The target is a DUF5329 domain-containing protein from Gammaproteobacteria.

Target sequence: MFLRVIKNALLLPFVLALSTQVFAVQSDEIKHLLAYVEATDCQYERNGKHHNGSEALAHIRKKYDYYQDDIQSAEDFIKYAATKSNLSGKHYKVHCDNQKSIKSSDWLKAELSAFRKAQN

Starting minibinder sequence: SLEDQLVKYVSKVQRRQALKAALEDDGAELIYYLKDQLAQAKKDGDMKKAKRVHSELKEAQAMLARMLKQTIKDIAETKAIVFALAAKIEAANA

Backbone model:
């Protein structure tokens, strides 16, 4: 009785510890894009409101966490986590100094292409 | 295995919680933006825009409420599965 209770009590904390360690498998390309968003000096626009890189990253991580079963590539990451609002369908935009705004998806695809060329 | 299924469903709870948080971010921003656009349209005397934006605001509020309600329900149902799996593992280890 007591040993079986201790074993089951240890199983429950072990299960909870596993849940905190369950992570989406993250490619080097997705890690790079996340860092690229965080480091940007551009303004990230969601639903008409502008955000800095840190705020943009925080939101993108929430969507990445939600979609991790659907994300098997950097292209999937961009599509599901960094393209448009789930609520409004409005595309996210990026406003960089002295440049016309562009879609977040196009901004990240350009960086992904540059990253891949640098890996060769 | 039951343990693999438990890990899978715990991960599903976490992901649905992440969706809830993302919807709350998007919802607050969109509603704030539409309220601001409505106030500006009224100040400008643009009644055609004011009527359109008011309708969009009501739709956004209703859609956010429906999506949050469904997500909260999904979280609760997925947590129930987690608890049921944990109980099965406990019984199998007895």
């Amino acid at each position: 009785m007591f040993l079986r209770v201790i074993k089951n009590a240890l199983l429950l904390p072990f299960v909870l510890a596993l849940s905190t360690q369950v992570f989406a498998v993250q490619s080097d390309e997705i890690k790079h894009l996340l860092a690229y968003v965080e480091a940007t000096d551009c303004q990230y626009e969601r639903n008409g409101k502008h955000h800095n890189g840190s705020e943009a990253l925080a939101h993108i991580r929430k969507k990445y966490d939600y979609y991790q079963d659907d994300i098997q590539s950097a292209e999937d990451f961009i599509k599901y986590a960094a393209t448009k609002s789930n609520l409004s369908g409005k595309h996210y935009k990026v406003h960089c100094d002295n440049q016309k705004s562009i879609k977040s998806s196009d901004w990240l695809k350009a960086e992904l292409s540059a990253f891949r060329k640098a890996q060769n | 295995s039951l343990e693999d299924q438990l890990v899978k469903y715990v991960s599903k709870v976490q992901r649905r919680q992440a969706l809830k948080a993302a919807l709350e971010d998007d919802g607050a921003e969109l509603i704030y933006y539409l309220k601001d656009q409505l106030a500006q349209a009224k100040k400008d005397g643009d009644m055609k825009k004011a009527k359109r934006v008011h309708s969009e605001l009501k739709e956004a509020q209703a859609m956010l409420a429906r999506m949050l309600k469904q997500t909260i329900k999904d979280i609760a149902e997925t947590k129930a599965i987690v608890f049921a799996l944990a109980a099965k593992i406990e019984a199998a280890n007895a």

All structures and outcomes described here are computed predictions, and none has been tested by experiment.

## Round 1: D26E

With D26E in place, predicted binding rises sharply over the starting design. Asp26, in the binder's first helix, forms a salt bridge with target Arg46 and hydrogen bonds with Asn47, His59 and Ser85. Glu26 gives up the salt bridge and the Asn47 bond, keeps the others, and adds hydrogen bonds to the target's Tyr92 and Asn86 backbone. The extra methylene probably lets the carboxylate reach further into this polar site. The replacement is carried forward.

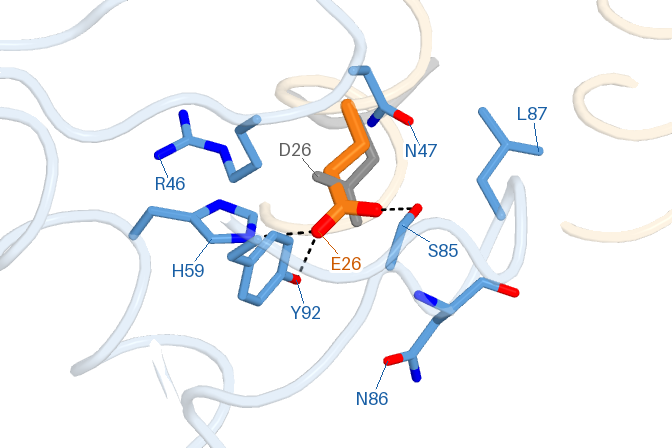
D26E, with the old side chain in gray, the new one in orange, and target residues including Arg46, His59, Ser85 and Tyr92 in blue. Throughout, dashed lines are the polar contacts of just the one model drawn; the text follows the consensus of the predictions, so the two can differ.

## Round 2: E26L

Introducing E26L is predicted to lower binding far below that of the best design so far. No reliable placement on the target emerges. Leucine's side chain cannot reproduce the hydrogen bonds to target His59, Ser85 and Tyr92, which suggests that they help anchor the binder.

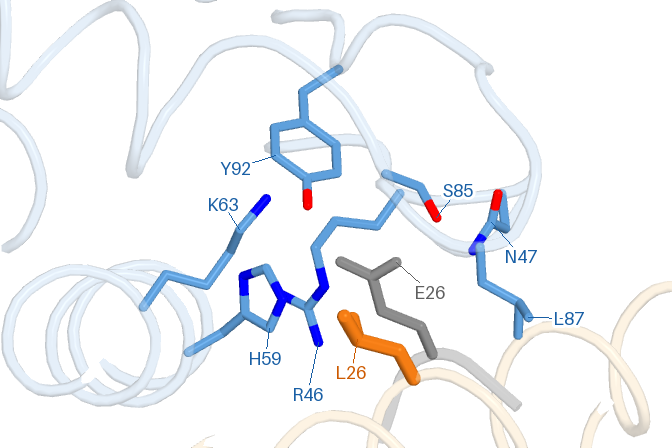
E26L, shown with target residues including His59, Ser85 and Tyr92.

## Round 3: A18Q

The A18Q change is roughly neutral for predicted binding. Ala18, in the binder's first helix, rests against target Lys62, and glutamine extends the contact to Asp65. Elsewhere, binder Glu26 trades its hydrogen bond with the target's Asn86 backbone for one with Asn47. The larger side chain seems to fit without net benefit, so alanine stays.

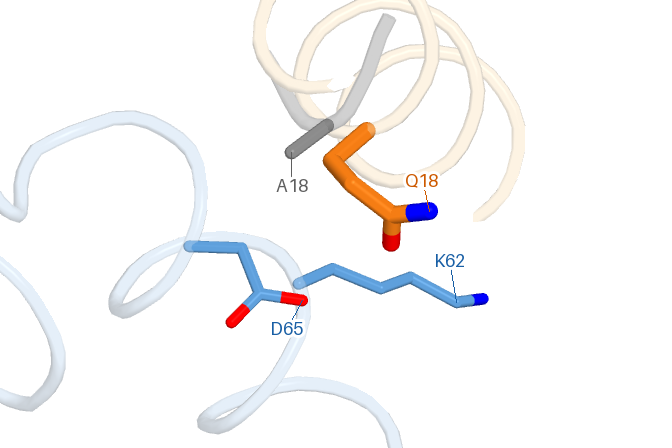
A18Q beside target Lys62 and Asp65, with the old binder laid onto the new pose.

## Round 4: A22T

With A22T in place, modelled binding falls. Binder Ala22 only grazes the target helix carrying His59, Lys62 and Lys63, whereas threonine presses against both lysines. Nearby, hydrogen bonds are lost between binder Asp25 and target His59, and between binder Glu26 and the target's Asn86 backbone. The branched side chain may crowd these polar neighbours out of position.

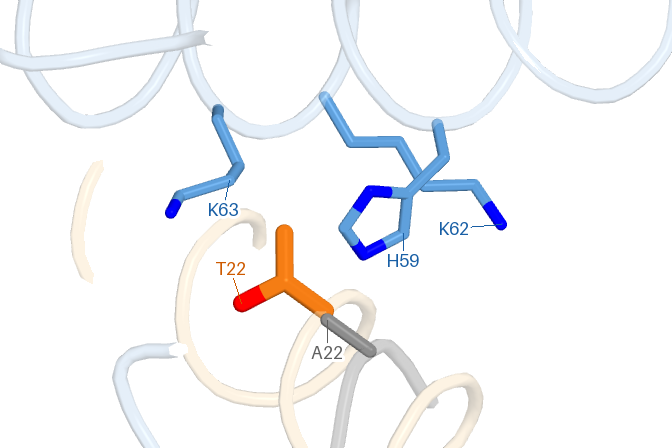
A22T beside target His59, Lys62 and Lys63.

## Round 5: L23Y

Introducing L23Y is expected to lower binding to the target. Leu23, in the binder's first helix, makes only marginal contact with target loop residue Asn86, and tyrosine does the same. No interaction is lost elsewhere, so the contacts do not explain the decline.

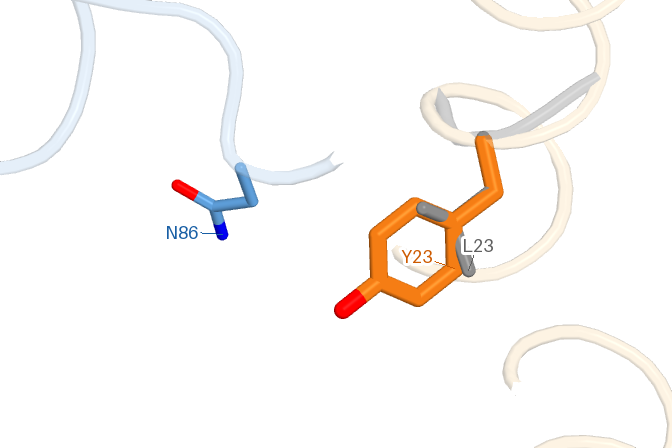
L23Y near target Asn86.

## Round 6: E29R

The E29R change hurts predicted binding severely. Binder Glu29, a turn beyond Glu26, forms a salt bridge with Arg46, lies against Lys49 and hydrogen bonds to His51, all target strand residues. Arginine finds no stable partner, plausibly because the positive charges there repel it. The binder shifts, and a new salt bridge from its Arg16 to target Asp70 does not compensate.

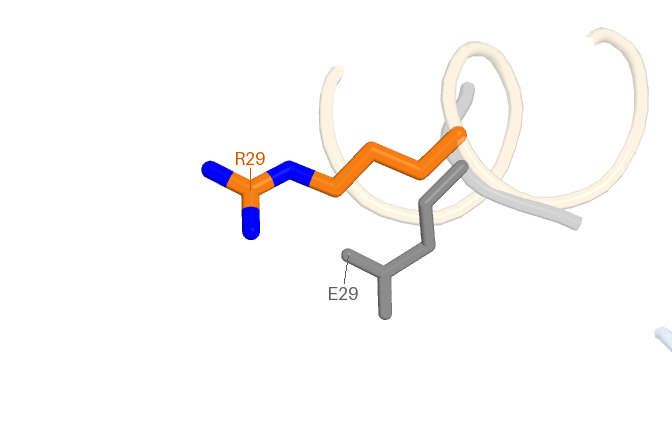
E29R, with the old binder laid onto the new pose and no target residue close enough to draw.

## Round 7: E29L

With E29L in place, predicted binding falls steeply, and the binder's position becomes uncertain. Leucine is uncharged and can supply neither the salt bridge to target Arg46 nor the hydrogen bond to His51. Losing the carboxylate thus appears damaging even without charge repulsion.

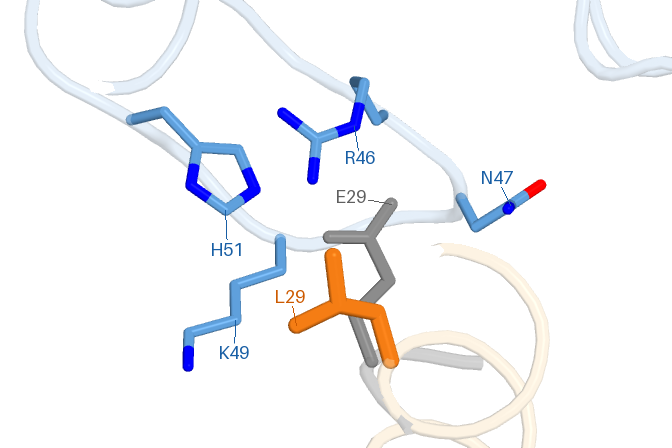
E29L with target Arg46, Asn47, Lys49 and His51.

## Round 8: E29W

Introducing E29W is predicted to lower binding greatly. An indole ring can in principle stack against arginine or lysine, yet no credible complex forms here. Aromatic surface seems a poor substitute for glutamate's charge pairing with target Arg46.

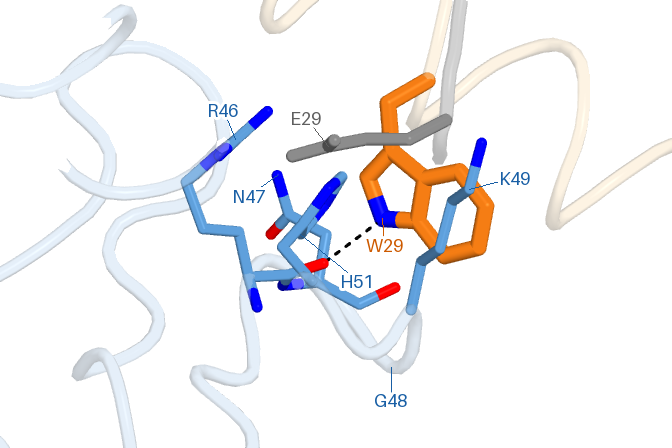
E29W with target residues including Arg46, Lys49 and His51.

## Round 9: E29M

The E29M change badly hurts modelled binding and leaves the docking unresolved. Methionine is unbranched and flexible, like glutamate, but uncharged. The likely requirement beside target Arg46 and His51 is therefore the acidic group itself, and binder Glu29 is retained.

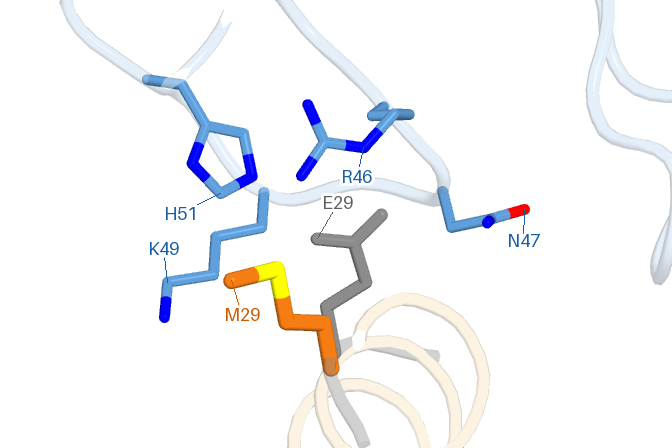
E29M laid onto the earlier design's pose, with target Arg46, Asn47, Lys49 and His51.

## Round 10: E26W

With E26W in place, computed binding falls sharply, and no dependable bound structure results. Tryptophan is probably too bulky for the site between target His59, Ser85 and Tyr92, and its side chain cannot accept hydrogen bonds as glutamate does.

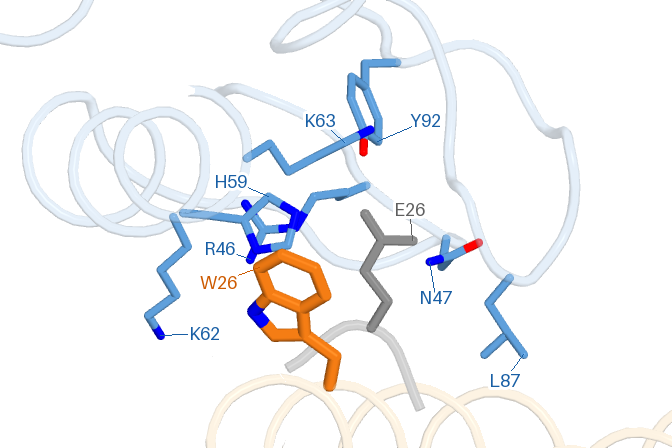
E26W laid onto the earlier design's pose, with target residues including Arg46, His59 and Tyr92.

## Round 11: K43S

Introducing K43S is expected to leave binding essentially intact. Position 43 lies far along the binder's first helix, where neither lysine nor serine makes lasting contact with the target. Its charge appears unimportant to the interface, and the replacement is not kept.

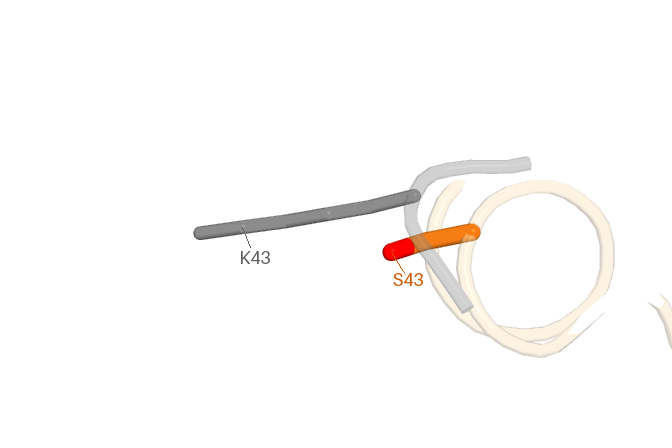
K43S, with no target residue close enough to draw.

## Round 12: L19F

The L19F change hurts predicted binding. Leu19, in the binder's first helix, sits against target Tyr66; phenylalanine keeps that contact and also reaches Asn86. Although further contacts appear, binder Asp25 and Glu26 lose their respective hydrogen bonds to target His59 and the Asn86 backbone. As with A22T, added bulk may disturb the polar centre of the interface.

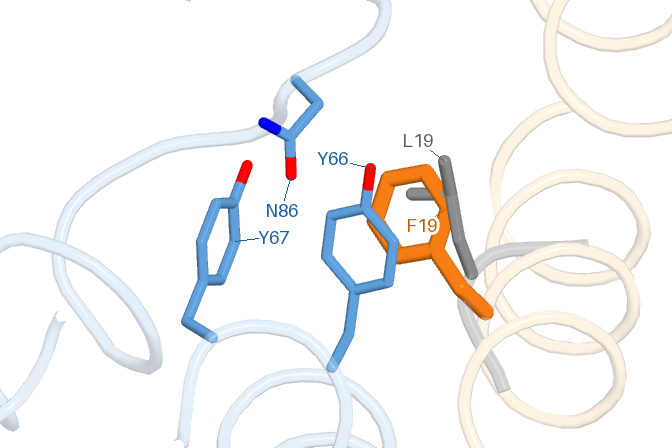
L19F with target Tyr66, Tyr67 and Asn86.

## Round 13: E26Y

With E26Y in place, predicted binding falls a long way, and the binder cannot be placed with confidence. Tyrosine can hydrogen bond, but a neutral hydroxyl on a large, rigid ring presumably cannot engage target His59, Ser85 and Tyr92 as a compact carboxylate does. The best design so far still carries D26E alone.

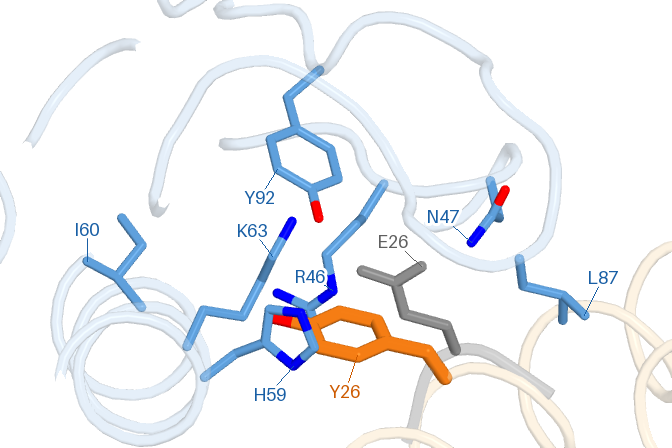
E26Y laid onto the earlier design's pose, with target residues including His59, Lys63 and Tyr92.

## Round 14: E29D

Introducing E29D is predicted to raise binding to the target. Aspartate preserves the salt bridge with target Arg46, the contact with Lys49 and the hydrogen bond to His51, while also settling against His51. Binder Glu26 gains a salt bridge with target Lys63 and, through its own backbone, a hydrogen bond to Asn47, although binder Leu30 loses touch with target Leu87. The shorter acid may seat the helix more snugly. E29D joins D26E in the best design so far.

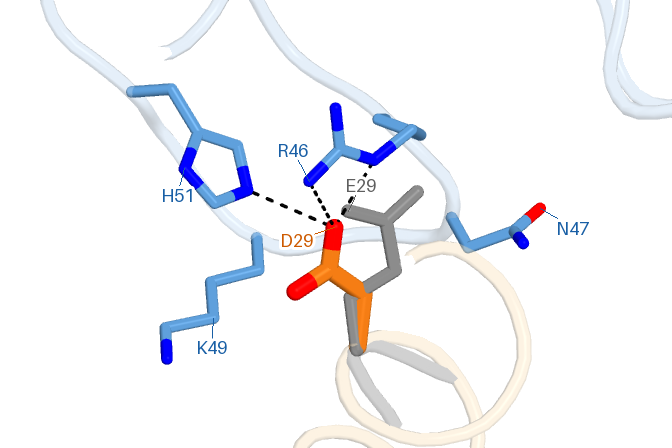
E29D with target Arg46, Asn47, Lys49 and His51, the old binder laid onto the new pose.

## Round 15: Y33T

The Y33T change is about neutral for modelled binding. Binder Tyr33, a turn beyond Asp29, lies against target loop residue Gly48. Threonine keeps this contact and adds a hydrogen bond to the target's Asn47 backbone. Binder Leu30 regains target Leu87, while binder Asp29 loses its packing against target His51. These shifts may offset one another, and tyrosine stays.

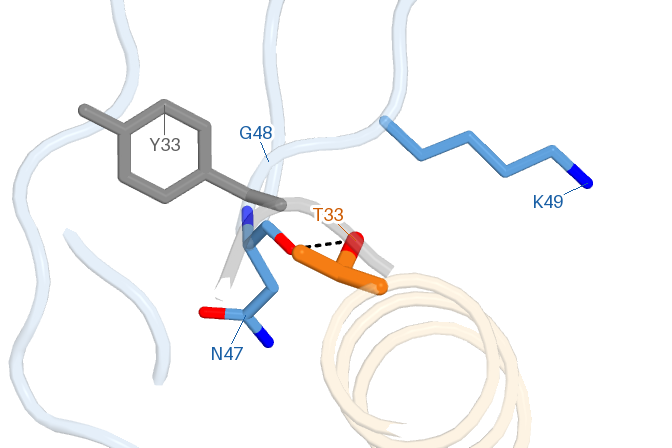
Y33T beside target Asn47, Gly48 and Lys49.

## Round 16: A86I

With A86I in place, predicted binding stays about level. Neither alanine nor isoleucine steadily contacts the target from this position, late in the binder's second helix. The added hydrophobic surface apparently contributes nothing to the interface, and the replacement is not carried forward.

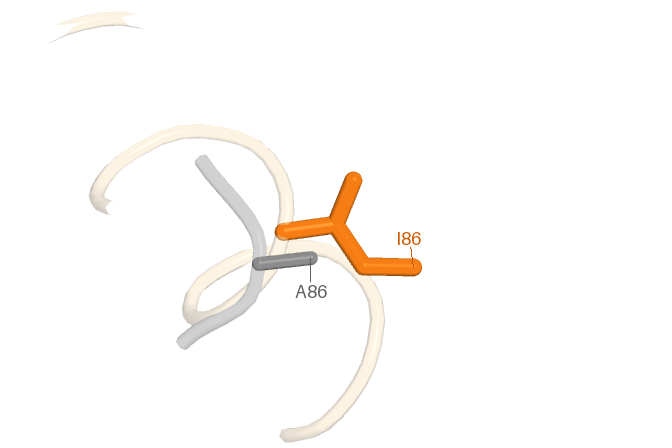
A86I, with no target residue near enough to show.

## Round 17: A18S

Introducing A18S is expected to leave binding much as it is. Serine maintains alanine's contact with target Lys62 and adds a hydrogen bond to Asp65. Such a bond may merely replace one with water, which would fit the similar indifference to glutamine here. Binder Ala18 is retained.

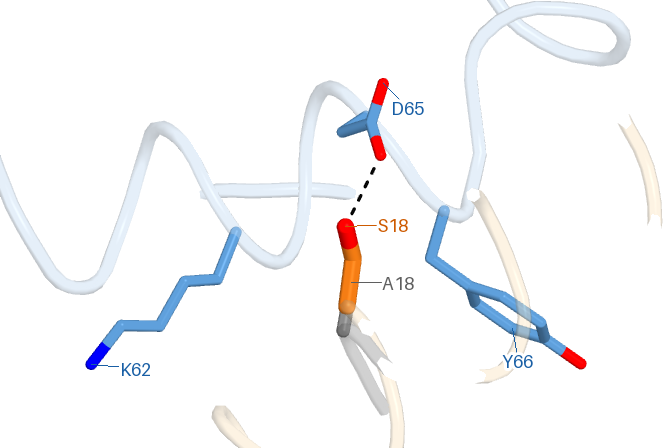
A18S beside target Lys62, Asp65 and Tyr66.

## The resulting design

The best design overall carries D26E and E29D. Its interface is modelled with confidence, and its predicted binding is far better than that of the starting design.

Final sequence: SLEDQLVKYVSKVQRRQALKAALEDEGADLIYYLKDQLAQAKKDGDMKKAKRVHSELKEAQAMLARMLKQTIKDIAETKAIVFALAAKIEAANA

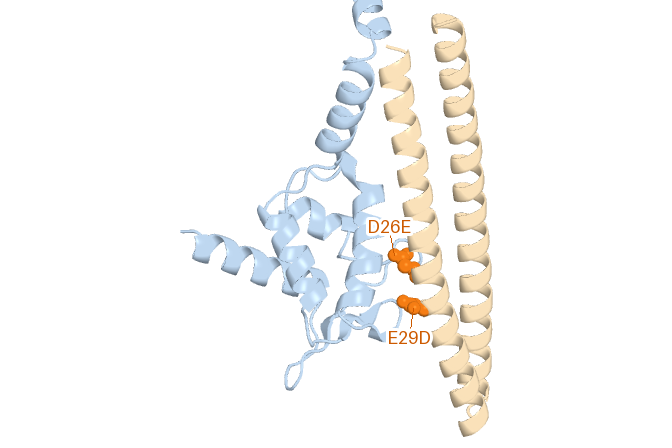
The whole final complex, with the target in pale blue, the binder in pale orange, and the side chains changed by D26E and E29D as orange spheres.

The predictions favor a binder helix that presents acidic side chains of the right length to the target's basic, polar surface. Binder position 26 does best with glutamate, which reaches target His59, Lys63, Ser85, Tyr92 and the backbone of Asn86 and Leu87. Position 29 does best with aspartate, paired with target Arg46 and His51. Binder Asp25 extends this acidic face to target His59 and Lys62, while binder Leu23, Met63, Leu64 and Met67 form a hydrophobic patch around target Leu87. Of these supporting residues, only Leu23 is varied here.

Near this centre, the predictions prefer binder Leu19, Ala22 and Leu23 to the bulkier residues tried. Positions 18 and 33 tolerate the polar replacements tried without benefit, as the noncontacting positions 43 and 86 tolerate their own changes. Above all, the predictions argue against giving up the carboxylate at position 26 or 29, where every nonacidic replacement tried brings a large loss in modelled binding.